Client: The target is chloroplastic FAD synthetase 1 (RIBF1) from Arabidopsis thaliana: AEGLSPVAGGIVALGKFDALHIGHRELAIQAARIGTPYLLSFVGLAEVLGWKPRAPIVAKCDRKRVLSSWASYCGNIAPVEFEIEFASVRHLNPQQFVEKLSRELRVCGVVAGENYRFGYRASGDASELVRLCKDFGISAYIINSVMDKNQVSVNTEEEDSKSKERGQVSSTRVRHALAAGDVRYVTELLGRPHRVISRTRTQDLTSKRGRISLQTSSLLNLPPGNGVYKACSLIVGDKHPISCKVIVDTSNLYIETEEERFHNSDESQEFQLLGIEFG

The starting nanobody, numbered sequentially, is: ELQLVESGGGLVQAGGSLTVSCAASGFTFSDYAMGWSRQAPGKERELVAAITYGGSTYYADTVKGRFTISRDNAKNTLYLQMNSLKPEDTAMYYCAAKPSYWGFDLSDDWDYWGQGTQVTVSG

The predicted pose of the binder on its target:
Amino acid sequence: AEGLSPVAGGIVALGKFDALHIGHRELAIQAARIGTPYLLSFVGLAEVLGWKPRAPIVAKCDRKRVLSSWASYCGNIAPVEFEIEFASVRHLNPQQFVEKLSRELRVCGVVAGENYRFGYRASGDASELVRLCKDFGISAYIINSVMDKNQVSVNTEEEDSKSKERGQVSSTRVRHALAAGDVRYVTELLGRPHRVISRTRTQDLTSKRGRISLQTSSLLNLPPGNGVYKACSLIVGDKHPISCKVIVDTSNLYIETEEERFHNSDESQEFQLLGIEFG
Amino acid sequence: ELQLVESGGGLVQAGGSLTVSCAASGFTFSDYAMGWSRQAPGKERELVAAITYGGSTYYADTVKGRFTISRDNAKNTLYLQMNSLKPEDTAMYYCAAKPSYWGFDLSDDWDYWGQGTQVTVSG
């Protein structure tokens, strides 16, 4: 029962937290109501299973910023992500996994969505999780799915005709909304503007006729679909966001701004991280 | 190469029944959870039903008690039996697959999609 595990004594949200969307945020909020909130993630799946990984919705380097922004929802405690190598749990049955949570990781409780599946070949479900946690002395809380609600004006008498349920918030829905270029809808699903990160050569940060050109291959996460996005922000290092227009096509991303000063105090770095916020 | 091909869509009267199927190829079927989503014109795509290799299921509230998902792992085929059909069930129905991996929400992220099959419910 020592504090050797980084999550010992904590309340662990269970799932795949690819998008960090408002449904994922709700799991963290509920964990924080009970104790110290963690998100438990599994890494190394593509390598172990031989899959070609998809572009992530949230860049790895941007995940901490997103989680820090949840502190105001989580009682001023930003949830912390704890990663487990998939290879180390790949063949555990549901009971063996809950035993690991209790005896090895020493967690006090878990939070999971109602459609959670775990264990070898997804053999465990949410009610199995509750039962097993009880057997091993861990609190378990099953959280209802967050539904996608249409945002309509509250001063209209037609609110019933415009209050259409669009289904459950999900990473799939985020991906489809991004592909459609619907960045306003993406903001609703994520609870924040979508931020795309580029690992950009310092020499490419020079505006050419008011335009910076980036290859989509330099992006660390999923951009919105081809189109023109007029209300964007460019983030260069720790500087204030710069208003810009962004044009996305299949091979390139173009940033148009009135600012041509992209001075970095460390011009010796070959690469820099560039943030592009849509909406 | 993973392929998902839906079939069995068509026109049916309200209150009627229809089965759509999805033939899967190019992957080990048992390594995937399978599902059906639908999209009506002007609406977002909605996960309707899903099933794991071992038979654990999910159903959207709008279809519970009327729809039954099943899979034949020997034939690499996914089915959706739709009973008591309503005009609101009119949509393009898409077969979907996600790798069965450890620790996920069955209703969240889906990786692969078929081309869809149209179901139209009249009356």

Consultant: Every structure and change in binding here is a prediction, not a measurement.

Client: What are S30D, D31Y and D108E together likely to do to binding?

Consultant: Likely very little, so the starting design remains the parent. Binder Asp30 gains a salt bridge to target Arg121, and Tyr31 reaches target Leu49, Trp51 and Arg90. But the longer Glu108 loses hydrogen bonds to target His24 and Ser171, perhaps cancelling those gains.

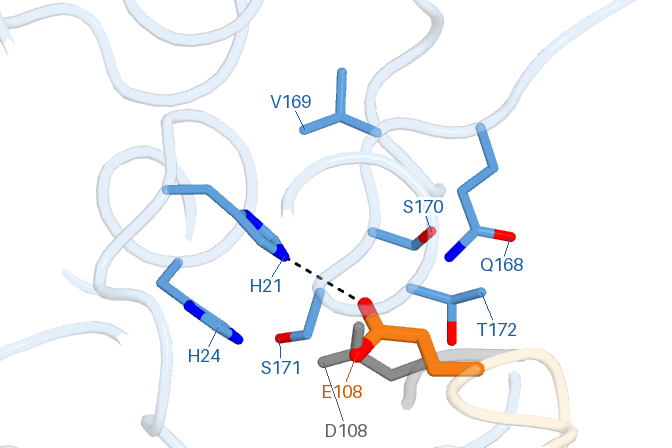
D108E (old side chain gray, new orange) among target residues in blue, including His21, His24, Ser170 and Ser171. The close-ups each come from a single predicted structure, whose polar contacts are dashed; some don't hold up in repeat predictions, and the text doesn't count them.

Client: Does the L106I mutant hold on more tightly?

Consultant: Seemingly not; its predicted grip stays similar. Either isomer rests against target Arg117 and bonds backbone to backbone with target Asn115, so moving the side-chain branch changes little locally.

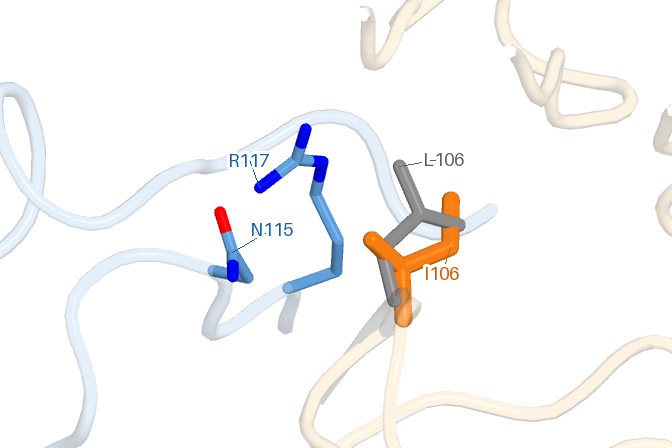
L106I beside target Asn115 and Arg117.

Client: Would Y53S with S107T hurt binding?

Consultant: No, likely no real effect, and the parent stays. Binder Ser53 keeps tyrosine's contact with target Arg121 and adds a hydrogen bond to its backbone. Thr107 still bonds to target Gln168 but trades its hydrogen bond to Asn115 for packing.

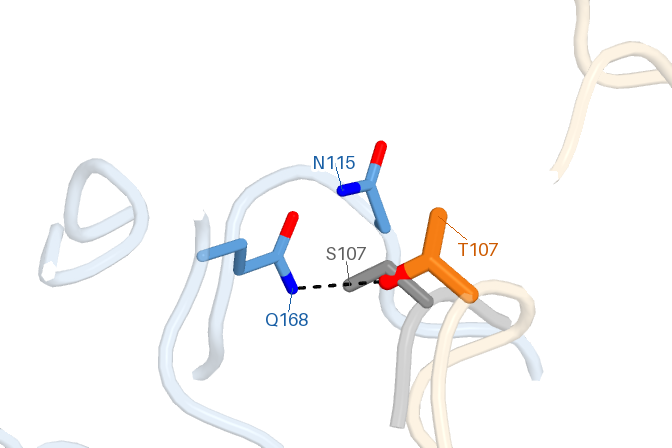
S107T with target Asn115 and Gln168.

Client: Compared with the parent, does S30D plus W110F improve binding?

Consultant: No, predicted binding declines slightly. Binder Asp30 only grazes target Arg121 here. The backbone of binder Trp110 bonds to target Arg54 and Thr172, whereas Phe110 keeps only the Thr172 bond.

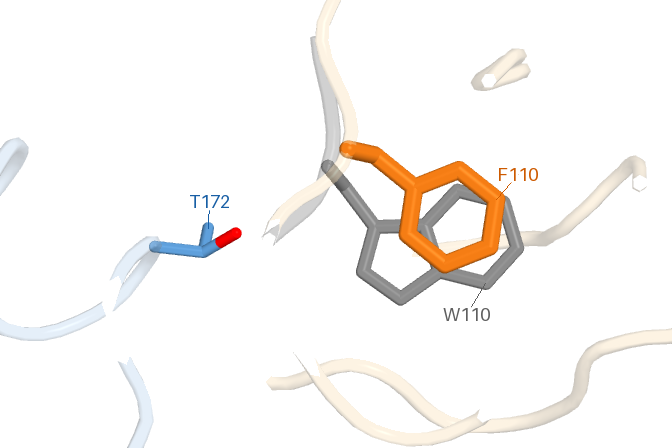
W110F near target Thr172.

Client: Is it true that K98G with W110F would leave binding unaffected?

Consultant: No, it is expected to drop slightly. Binder Lys98 has no stable target contact, and Gly98 merely brushes target Trp51. Phe110 again loses the bond to target Arg54, which casts suspicion on the smaller ring without isolating it.

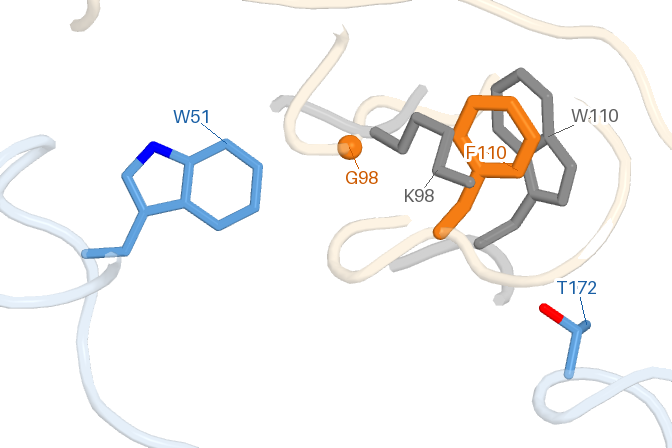
W110F and K98G with target Trp51 and Thr172.

Client: What's your best estimate: does Y53S with L106I strengthen, weaken or preserve binding?

Consultant: Strengthens, by this estimate, and this mutant becomes the parent. Binder Ser53 bonds to the backbone of target Arg121, while its neighbours Thr52 and Gly54 gain bonds to the target backbone at Ala122 and Arg121. Ile106 adds packing against target Asn115. A small serine may let CDR2 settle closer, but neither mutation helps in its earlier setting, so the combination seems to matter.

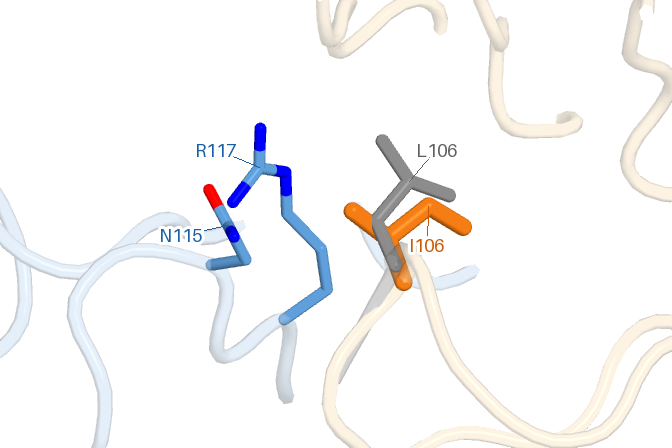
L106I with target Asn115 and Arg117.

Client: What are S100T, I106L and W110F likely to do?

Consultant: Likely diminish binding greatly. Binder Thr100 leans more firmly on target Arg121 than serine does, but Leu106 gives up packing against target Asn115, and Phe110 loses the bond to target Thr172. These modest changes don't fully explain so large a fall.

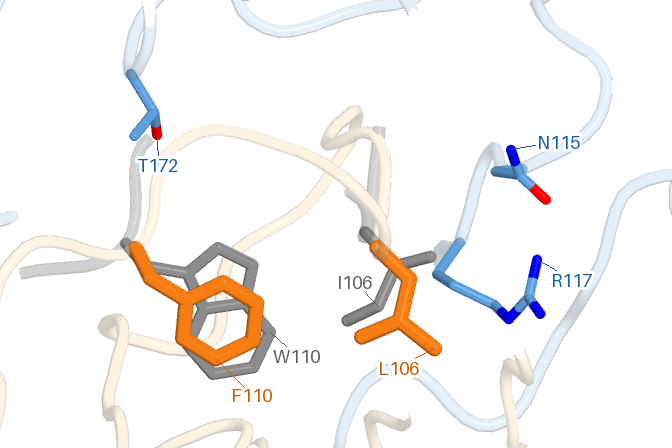
I106L and W110F with target Asn115, Arg117 and Thr172.

Client: Does the mutant with I106L, W110F and D111E hold on more tightly?

Consultant: Seemingly not; its modelled grip loosens. Binder Glu111 preserves aspartate's salt bridge to target Arg54. The cost may lie with Leu106, which again loses packing against target Asn115, or Phe110, which only skims target Thr172 where tryptophan's backbone bonds.

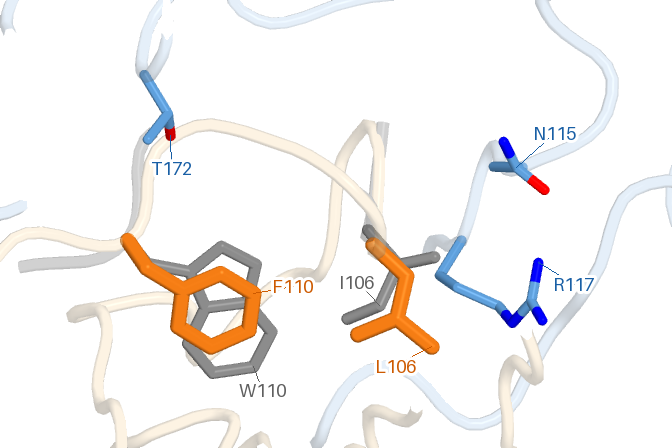
I106L and W110F beside target Asn115, Arg117 and Thr172.

Client: Would G54E, I106L and W110F hurt how the binder sticks?

Consultant: Yes, they're predicted to hurt badly. Binder Glu54 touches target Arg121 but loses glycine's backbone bond to it, and nearby Thr52 and Ser56 lose their bonds to target Ala122 and Arg117. Glycine may allow a turn that glutamate cannot easily adopt. Leu106 also loses its packing, while Phe110 keeps its backbone bond, so the blame can't be placed on one mutation.

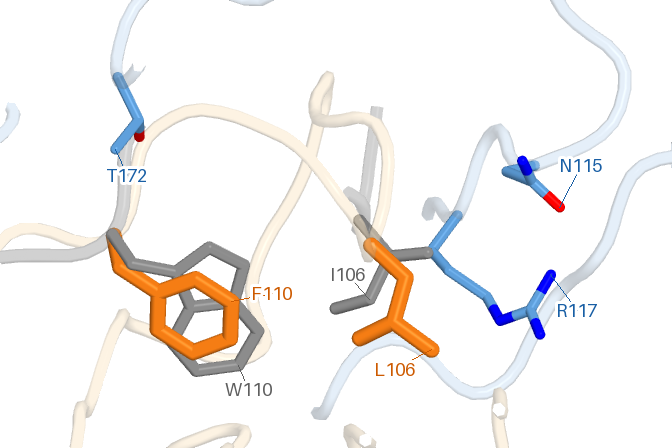
I106L and W110F near target Asn115, Arg117 and Thr172.

Client: Against the parent, do S30D, I106L and S107T improve binding?

Consultant: Yes, predicted binding improves slightly, making this the new parent. Binder Asp30 keeps serine's backbone bond to target Arg121. Thr107 packs against target Asn115 as Leu106 stops doing so, perhaps compensating with its extra methyl group. Binder Ser100 and Tyr101 also gain backbone bonds to target Ala122 and Arg121, though Tyr101 loses some packing.

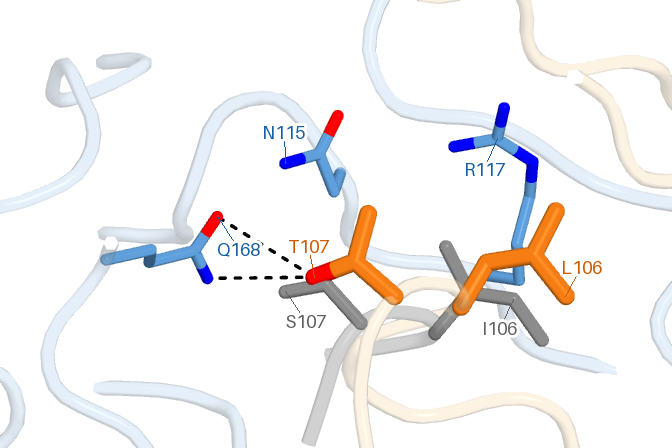
I106L and S107T with target Asn115, Arg117 and Gln168.

Client: Would D30E, S53Y and D108T leave binding unaffected?

Consultant: No, computed binding drops sharply. Binder Glu30 forms a salt bridge with target Arg121, but with bulky Tyr53, binder positions 52 to 54 lose their bonds to the target backbone. Thr108 also loses aspartate's hydrogen bonds to target Ser171 and Thr172. Those residues begin a helix, where exposed backbone NH groups typically suit a carboxylate. Either loss could drive the decline.

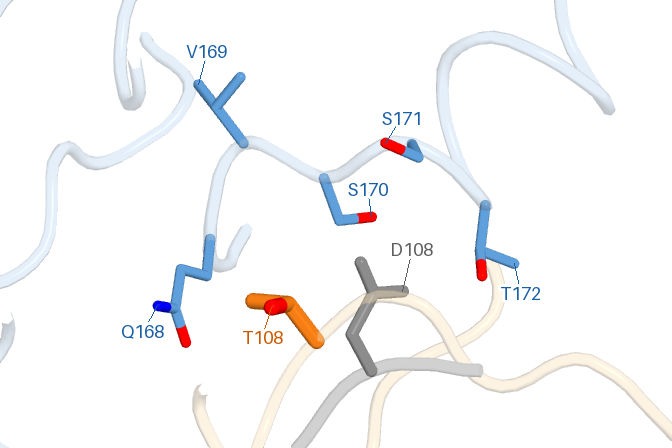
D108T beside the target stretch from Gln168 to Thr172.

Client: By your estimate, does L106V with W110F strengthen, weaken or preserve binding?

Consultant: Preserves it, by this estimate, so the parent stays. Binder Val106 retains the backbone bond to target Asn115 and the packing against Arg117. Trp110 has no lasting target contact in this parent, so phenylalanine may have little to lose.

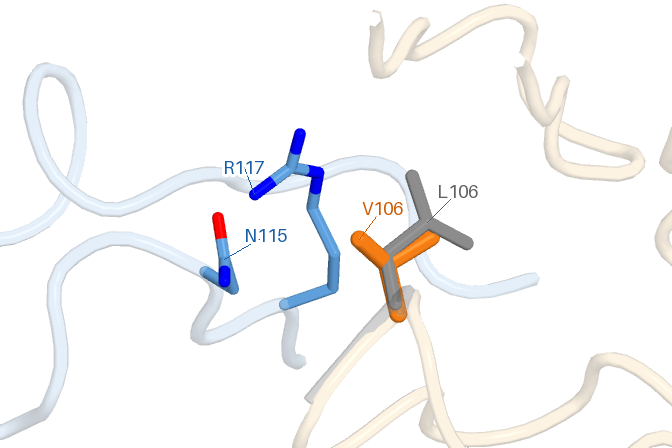
L106V with target Asn115 and Arg117.

Client: What's Y58W likely to do to binding?

Consultant: Likely nothing, and it isn't carried forward. In CDR2, Tyr58 lies against target Asn115, whereas Trp58 hydrogen-bonds to it, apparently an even trade.

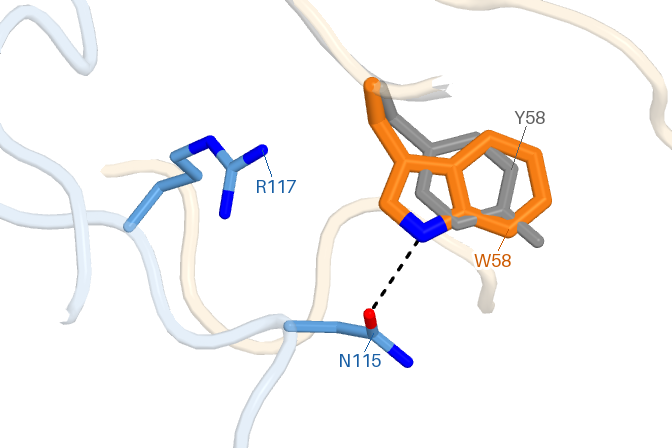
Y58W near target Asn115 and Arg117.

Client: Does the mutant with D31Y, G35S and L106I hold on more tightly?

Consultant: Seemingly yes; its predicted grip tightens, and it becomes the parent. Binder Asp31 has no stable partner, whereas Tyr31 lays its ring against target Leu49 and Trp51 and hydrogen-bonds to Arg90. Ser35, like glycine, stays off the target, and Ile106 keeps leucine's contacts. Tyrosine is the most plausible contributor, but it is never tried alone, and the same contacts bring no net gain in the first mutant.

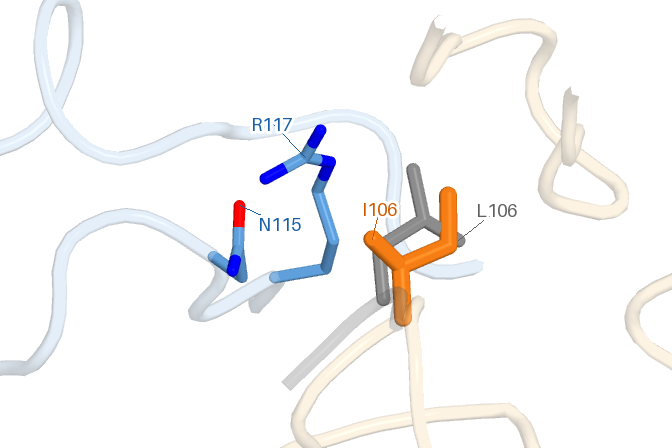
L106I next to target Asn115 and Arg117.

Client: Which design is best overall?

Consultant: That last mutant, carrying S30D, D31Y, G35S, Y53S, L106I and S107T. It is predicted to bind far better than the start, with a confidently modelled interface: ELQLVESGGGLVQAGGSLTVSCAASGFTFDYYAMSWSRQAPGKERELVAAITSGGSTYYADTVKGRFTISRDNAKNTLYLQMNSLKPEDTAMYYCAAKPSYWGFDITDDWDYWGQGTQVTVSG

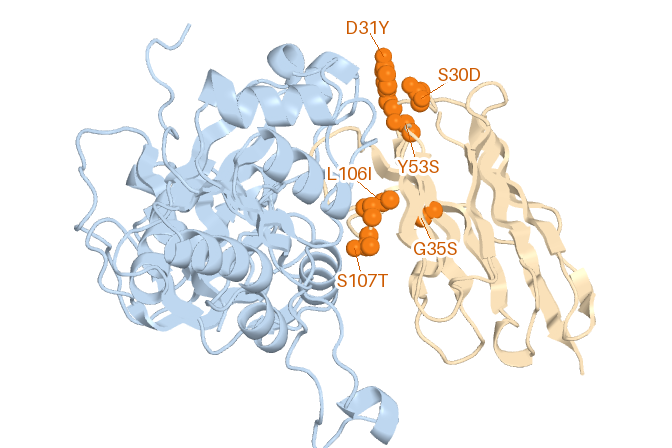
The final complex, target pale blue and binder pale orange, with side chains that differ from the start as orange spheres.

Client: What does this target want from a binder?

Consultant: The predictions favor aromatic rings on its hydrophobic surfaces. Binder Trp102 sits among target Phe42, Phe86, Val89, Leu92 and Phe97, while binder Tyr101 and Tyr31 cover target Leu49 and Trp51. Positions 101 and 102 are never mutated, so their importance is inferred from contacts.

They also favor close backbone pairing: small Ser53 and Gly54 against target Arg121, and CDR3 positions 103, 104 and 106 along target Arg117 and Asn115. Position 106 accepts branched aliphatic side chains, with the preference depending on context. Acidic residues suit binder positions 30 and 111, facing target Arg121 and Arg54, and aspartate suits 108, beside target Ser171 and Thr172.

The predictions argue against bulk at 53 or 54, replacing Asp108, and W110F, which appears in no improved mutant, though all these warnings come from combined mutations.